# Mutations in a minibinder directed at an ATPase

The target is an ATPase, with the sequence: MEIKTFGDLIDWTRQLHAHLAECLAHCANQHEEERAQMLLNYLSLHEAEMQRVIASFEGTASVNVLHTYVYDYLSHQPIRSHRTCDAPYSTLGADAICKEVLDFHDQAISLYRSLIGRAEIREAKELLETLLDLEEHEAMRLSRQTERMHDI

The starting binder is: SVGLRFPVPFSKELSDRSLERFKELIRERIEDPEDAEEFIRLAEKLRNEGSLTEEEYERLGRLVDKYFDDDIGSQIDFAVAVRAADR

Structure prediction before any mutation:
């Protein structure tokens, strides 16, 4: 997908969540540990819901917001966690699974914060802040889970 | 977009034995018998019929929020305990 506008970029991040949901479900089918299988499926449901919520916000945003050009967004590091789903999730323990999904959300948070700093239109900034809040909420859930394991 | 984000799969995939174990665990967890039976009724309806009304999804979601912390590990542990009935 060629990314030129905020609409393209937001849709691209929505697609990354959809892809992550698919990868988590696929790897759950291959995982031998029941607890990890359930965790992968559960996280898959959350990622699928996040992509639907992002699509809803994208669908209600004004044409002016969605057609705003994004210059040099490629200088920001792309989200790469979707590229690890074929091998690592099916063999990872529950803690490592949560850490990998958390890393994905941290990258999304970093991306949205960068875009907010560049947004010239108030409505675009507000949309990005809403998406940032969504990502931060999920990251907090995952971070709390990984912190509990750290206490050992 | 309305859906239940809970790790027990309330579908035909959930065996009768696992459903009965779920009911036992809910009654142990939820001291309020009216809430416990409502949780069970909605979950069993979803499992057997494949869907709920929007209001029913909201009610079940509120019961999940009230009685299950937003704690991934504890929710997964509950789901494992439910599925252990099949072993």

All structures and binding outcomes described here are computed predictions, not measurements.

## Trial 1: I72L and G73A

Built from the starting binder, the I72L/G73A variant is predicted to bind far more strongly. In binder helix 5, I72 lies against target Y42, R141, L142 and Q145. Leucine keeps Y42 and Q145, exchanges the others for L39 and M149, and forms a backbone hydrogen bond with Q145. A73 gives up glycine's hydrogen bond to Q145 and meets M149. Better nonpolar packing plausibly explains the gain, although neither mutation is isolated. This variant becomes the reference, the best design so far and the basis for further mutation.

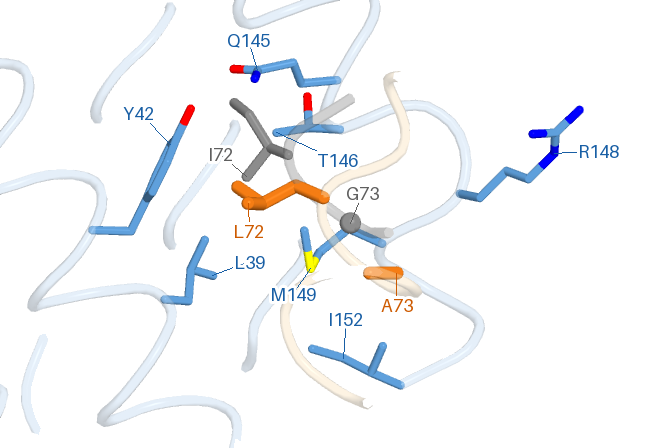
I72L and G73A near target L39, Y42, Q145 and M149, with old side chains gray, new ones orange and target residues blue. These views use one predicted model apiece and draw its polar contacts as dashes; the text counts only contacts that most of the models share.

## Trial 2: R5L and D71E

Computationally, the binder carrying R5L and D71E compares very unfavorably with the reference. The original loop residues form salt bridges, R5 with target E138 and D71 with target R148. Leucine cannot make the first and the longer glutamate may distort the second, but the variant has no reliable placement to confirm this.

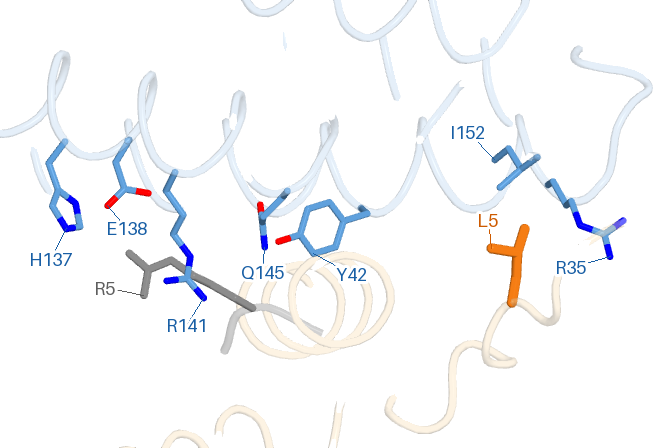
R5L overlaid on the reference pose, near target E138 and R141.

## Trial 3: V2I and D71E

Introduced together, V2I and D71E severely compromise predicted affinity. Binder loop residue V2 rests against target E49 and E138, while D71 pairs with target R148. Each mutation adds just one carbon, yet no dependable binding mode emerges, suggesting tight geometric limits at one or both sites.

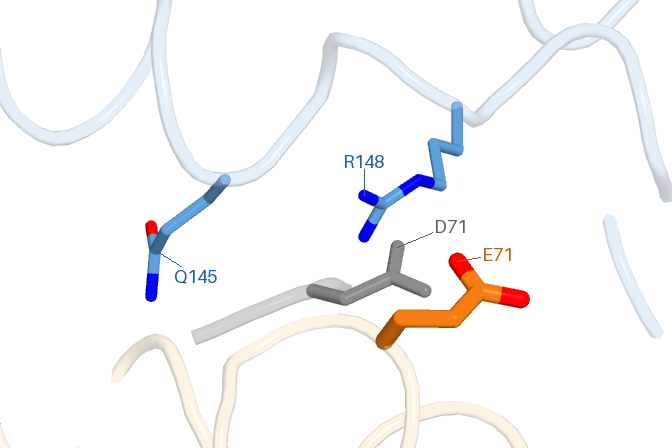
D71E overlaid on the reference pose, near target Q145 and R148.

## Trial 4: R5E and I76W

Following R5E and I76W, modelled affinity decreases sharply, and the binder's position becomes uncertain. Glutamate would turn the attraction to target E138 into repulsion. In helix 5, I76 fits among target R35, M38, L39 and I152, where tryptophan may be too bulky.

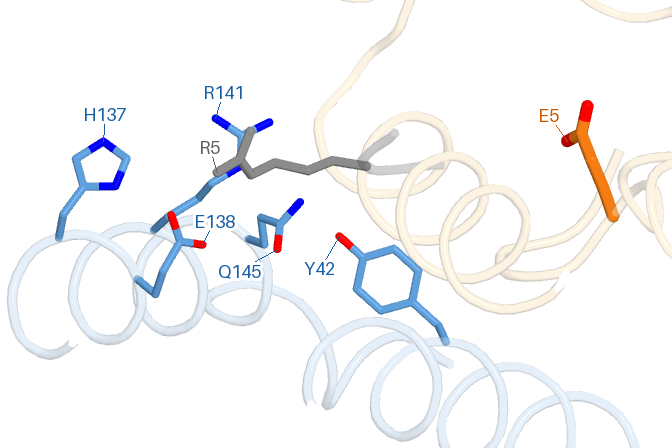
R5E overlaid on the reference pose, near target E138 and R141.

## Trial 5: A79M and V80Y

The A79M/V80Y variant is predicted to be the stronger binder and becomes the reference. In helix 5, position 79 keeps its contact with target M38, while position 80 shifts from target E34 and M38 to E34 and R35. The larger side chains may cover this target helix more fully, outweighing the lost salt bridge between binder R5 and target E138.

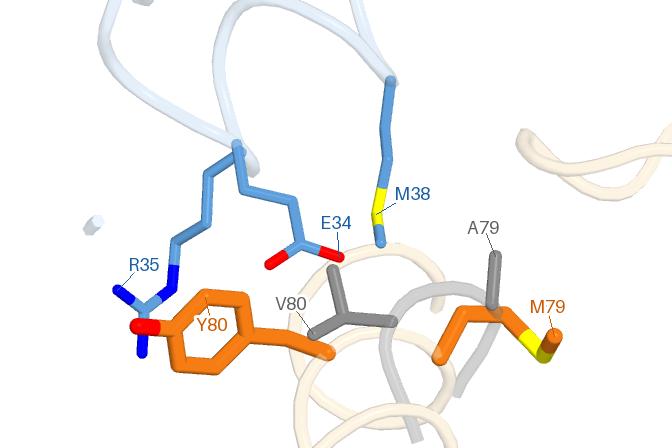
A79M and V80Y beside target E34, R35 and M38.

## Trial 6: D71Q and L72I

With D71Q and L72I, computed binding is much less favorable. Glutamine replaces the salt bridge to target R148 with a hydrogen bond and packing. Isoleucine still touches target Y42, Q145 and M149 but loses L39 and the backbone hydrogen bond to Q145. Binder D70 also releases Q145. Lost charge, altered branching or both could be responsible.

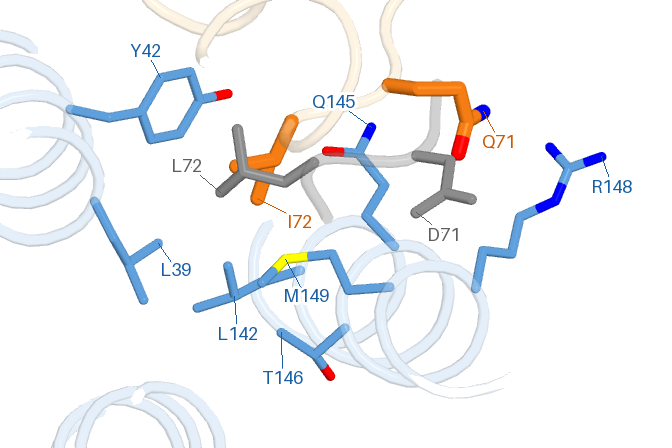
D71Q and L72I near target L39, Y42, Q145 and R148.

## Trial 7: A73I and R83L

A73I and R83L give a greatly reduced predicted affinity, with no credible complex. In helix 5, A73 sits against target R148 and M149, and R83 forms a salt bridge with target E34. Isoleucine may crowd the first site, while leucine removes the charge from the second.

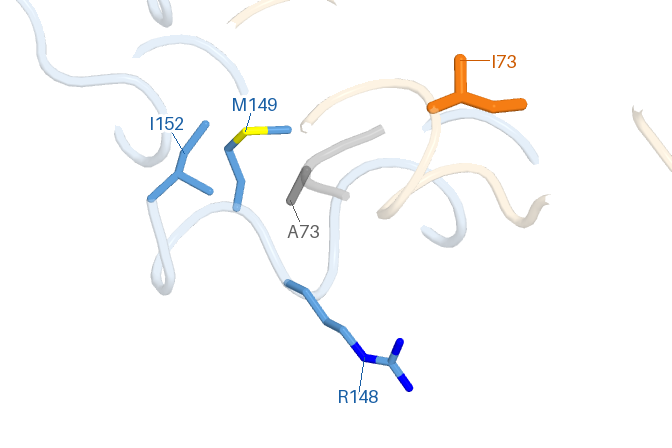
A73I overlaid on the reference pose, near target R148, M149 and I152.

## Trial 8: Y80A

Predicted affinity falls steeply after Y80A alone. The tyrosine lies against target E34 and R35, whereas alanine scarcely reaches them or M38. This part of helix 5 apparently needs a side chain large enough to span the gap.

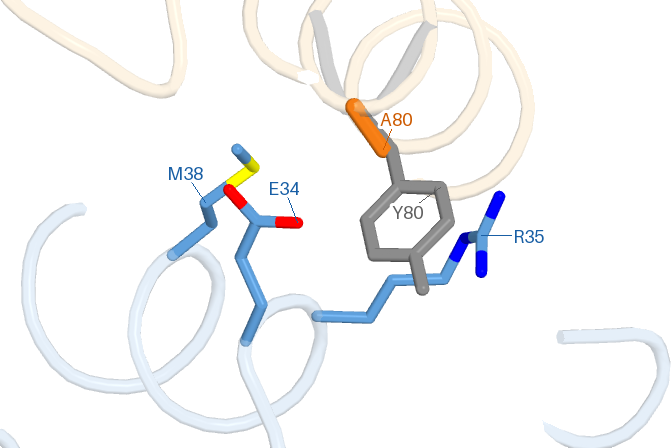
Y80A beside target E34, R35 and M38.

## Trial 9: A73G and M79V

The A73G/M79V variant is expected to be the weaker binder. Alanine's packing against target R148 and M149 gives way to glancing contact with Q145 and M149, while valine still reaches target M38. Binder I76 also loses target M149 and I152, and binder D70 its salt bridge to R141, suggesting a generally looser fit.

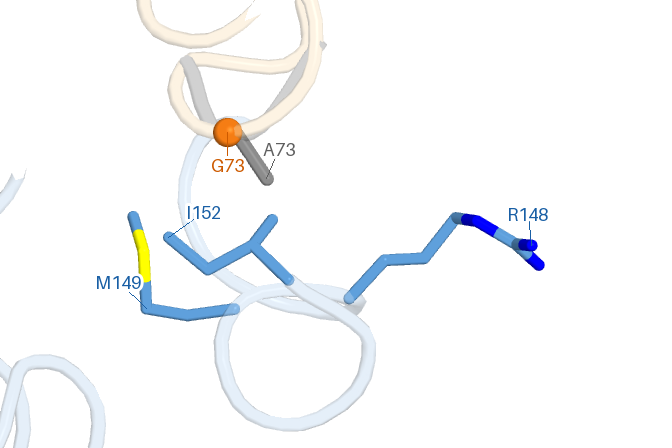
A73G near target R148, M149 and I152.

## Trial 10: P7L

Computationally, the P7L binder compares favorably with the reference and replaces it. In helix 1, P7 touches target Y42, but leucine makes no persistent target contact. Instead, binder L4 gains packing against target Y42 and L45 and a backbone hydrogen bond to R141, although binder D71 loses its salt bridge. The benefit seems indirect: removing the rigid proline may let the neighboring loop settle onto the target.

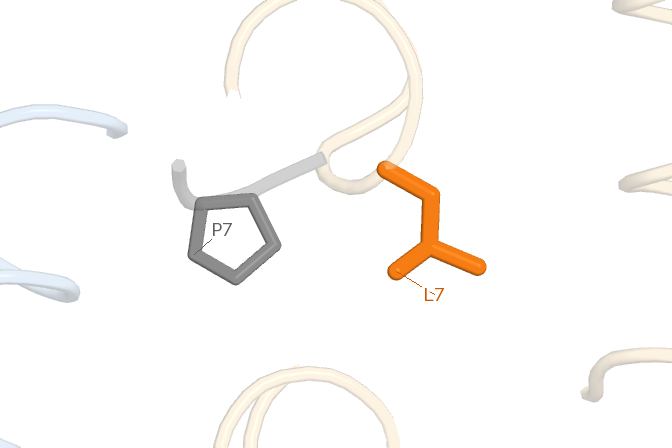
P7L with the old binder overlaid on the new pose, and no target residue close enough to draw.

## Trial 11: A73I

Introduced alone, A73I severely compromises modelled affinity, leaving no trustworthy binding mode. The alanine methyl group fits against target R148 and M149, and a branched side chain probably holds helix 5 away. This mutation could therefore have sufficed for the loss in trial 7.

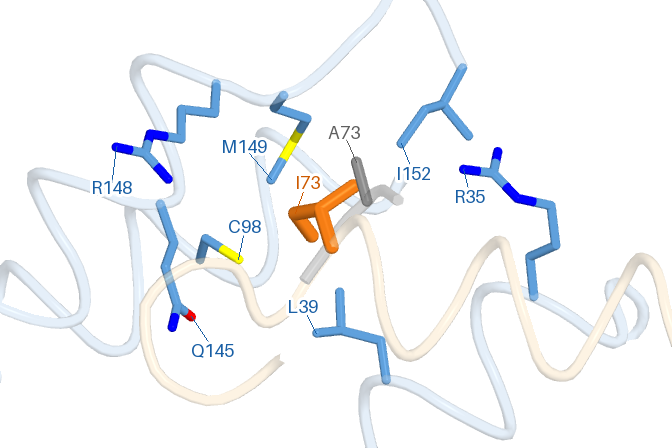
A73I near target Q145, R148, M149 and I152.

## Trial 12: I76Y and Y80I

Computed affinity drops greatly with I76Y and Y80I, and the complex is poorly defined. Tyrosine may overfill the space that I76 occupies among target R35, M38, L39 and I152. Isoleucine at position 80 may also cover target E34, R35 and M38 less well than the ring does.

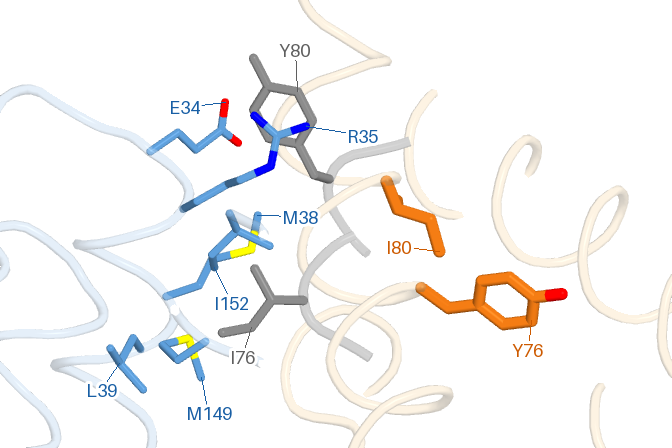
I76Y and Y80I overlaid on the reference pose, near target E34, R35, M38 and L39.

## Trial 13: F6Y

The F6Y variant is predicted to bind about as strongly as the reference and is not carried forward. In helix 1, either ring contacts target M38 and Y42, so the hydroxyl appears tolerated. Binder F10 gains contacts with target N41 and L45, and binder D71 regains its salt bridge, without evident benefit.

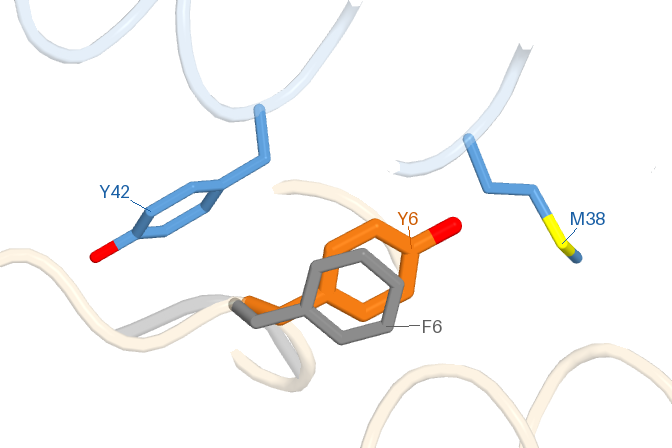
F6Y beside target M38 and Y42.

## Trial 14: L72Y and D77Y

The binder carrying L72Y and D77Y binds far less favorably in the prediction, with no convincing placement. In helix 5, L72 nestles among target Y42, Q145 and M149, and D77 pairs with target R35. Tyrosine may be too large for the first site and lacks the charge for the second.

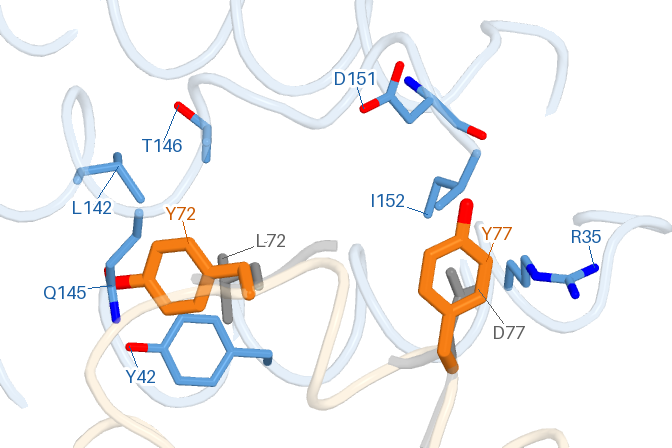
L72Y and D77Y overlaid on the reference pose, near target R35, Y42 and Q145.

## Trial 15: F6Y and I76E

Together, F6Y and I76E give a much poorer predicted affinity and an unresolved binding mode. Since F6Y alone is neutral and preserves contact with target M38 and Y42, I76E is the likely cause. It would bury a charge against nonpolar target M38, L39 and I152, a cost that nearby R35 apparently cannot offset.

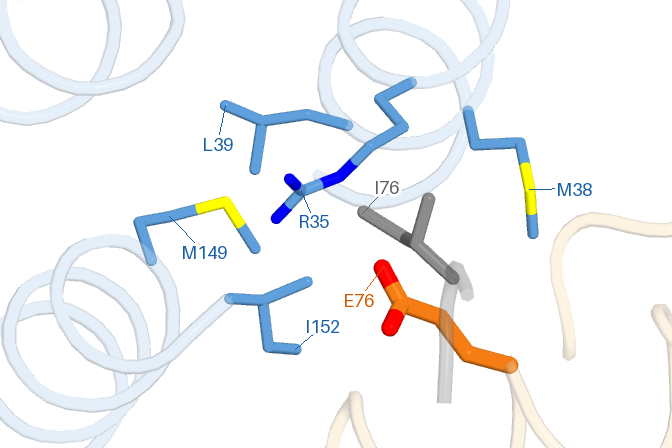
I76E among target R35, M38, L39 and I152.

## Trial 16: D70H

Following D70H, expected affinity decreases sharply. The loop aspartate forms a salt bridge with target R141 and a hydrogen bond with Q145, whereas histidine only grazes R144 and Q145. Binder L4 also loses its backbone hydrogen bond to R141, so D70 may hold that arginine where both binder loops can use it.

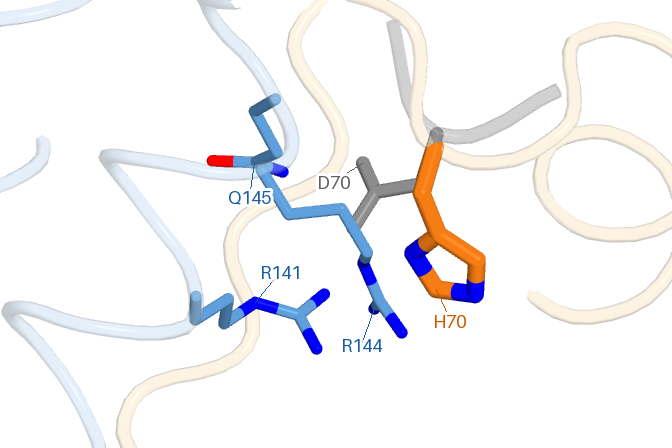
D70H near target R141, R144 and Q145.

## Trial 17: L4E and L72N

The L4E/L72N variant is modelled as a far weaker binder, of uncertain orientation. L4 lies against target Y42, L45 and H46, and L72 against Y42, Q145 and M149. Polar replacements probably sacrifice the hydrophobic packing around Y42.

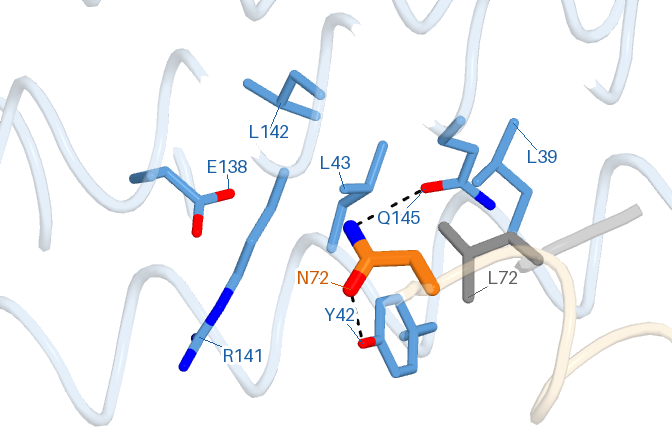
L72N near target L39, Y42 and Q145.

## Trial 18: D71E and L72D

Computed binding with D71E and L72D is far less favorable, and no reliable complex forms. Aspartate puts a charge into leucine's site by target Y42 and M149, while glutamate lengthens the side chain touching target R148. Every D71E variant fares badly, but always with a second mutation, so its own effect remains unknown.

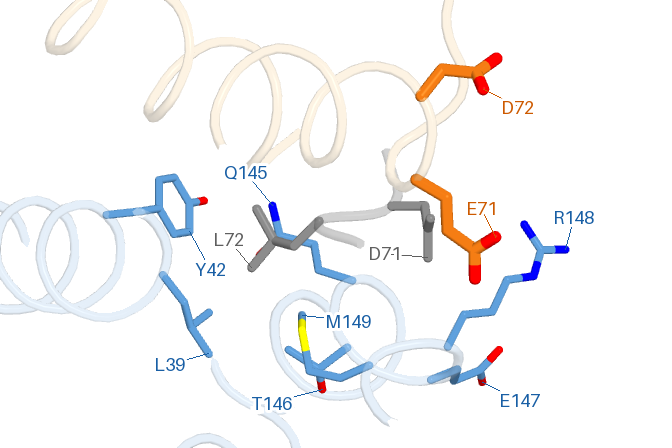
D71E and L72D overlaid on the reference pose, near target Y42, R148 and M149.

## Trial 19: L72V and R87L

L72V and R87L greatly compromise predicted affinity, leaving the binder without a clear placement. Valine may be too short to bridge target Y42, Q145 and M149, and leucine at the binder's C-terminus cannot keep R87's salt bridge to target E34. Their effects cannot be separated.

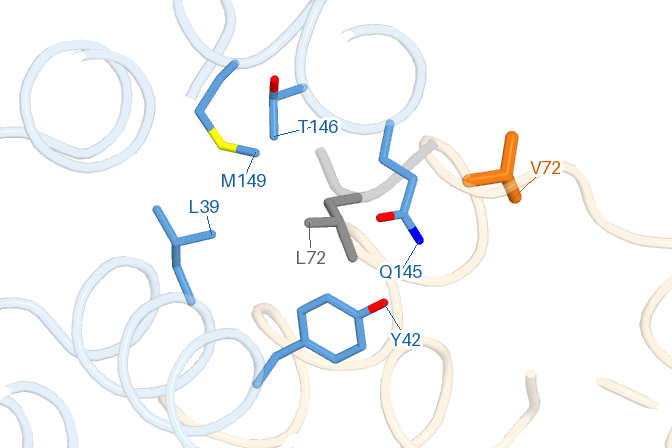
L72V overlaid on the reference pose, near target Y42, Q145 and M149.

## The final design and what the target favors

The best design carries P7L, I72L, G73A, A79M and V80Y, and is predicted to bind far better than the starting binder, with a confidently modelled interface.

Its sequence is: SVGLRFLVPFSKELSDRSLERFKELIRERIEDPEDAEEFIRLAEKLRNEGSLTEEEYERLGRLVDKYFDDDLASQIDFMYAVRAADR

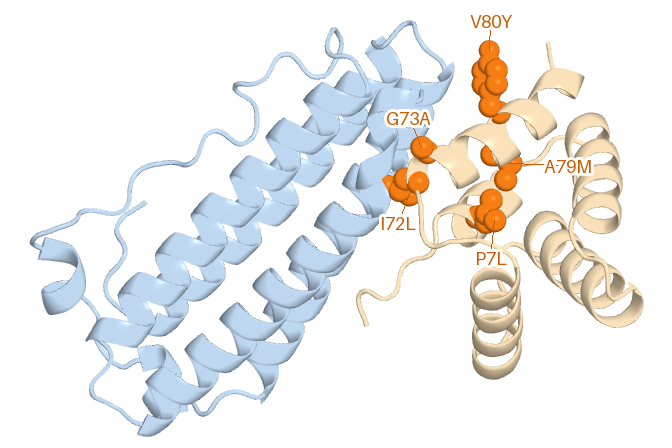
The final complex, with the target pale blue, the binder pale orange and side chains that differ from the start as orange spheres.

The predictions favor a closely fitted nonpolar face on binder helix 5: leucine at 72 against target Y42, Q145 and M149, a small alanine at 73, and isoleucine at 76 against target M38, L39 and I152. Larger side chains suit positions 79 and 80, where methionine and tyrosine cover target E34, R35 and M38. Binder V2, L4, F6, P9 and F10 form a second nonpolar patch around target Y42, L45 and H46, apparently helped by replacing proline at 7.

Complementary charges border this core. Aspartate at 70, facing target R141, has the clearest support. Binder D71 near target R148, D77 near R35, and R83 and R87 near E34 also appear worth keeping, although each is changed only alongside another mutation. The predictions disfavor isoleucine at 73, alanine at 80 and histidine at 70 and, on the evidence of paired mutations, polar or aromatic residues at 72 and 76.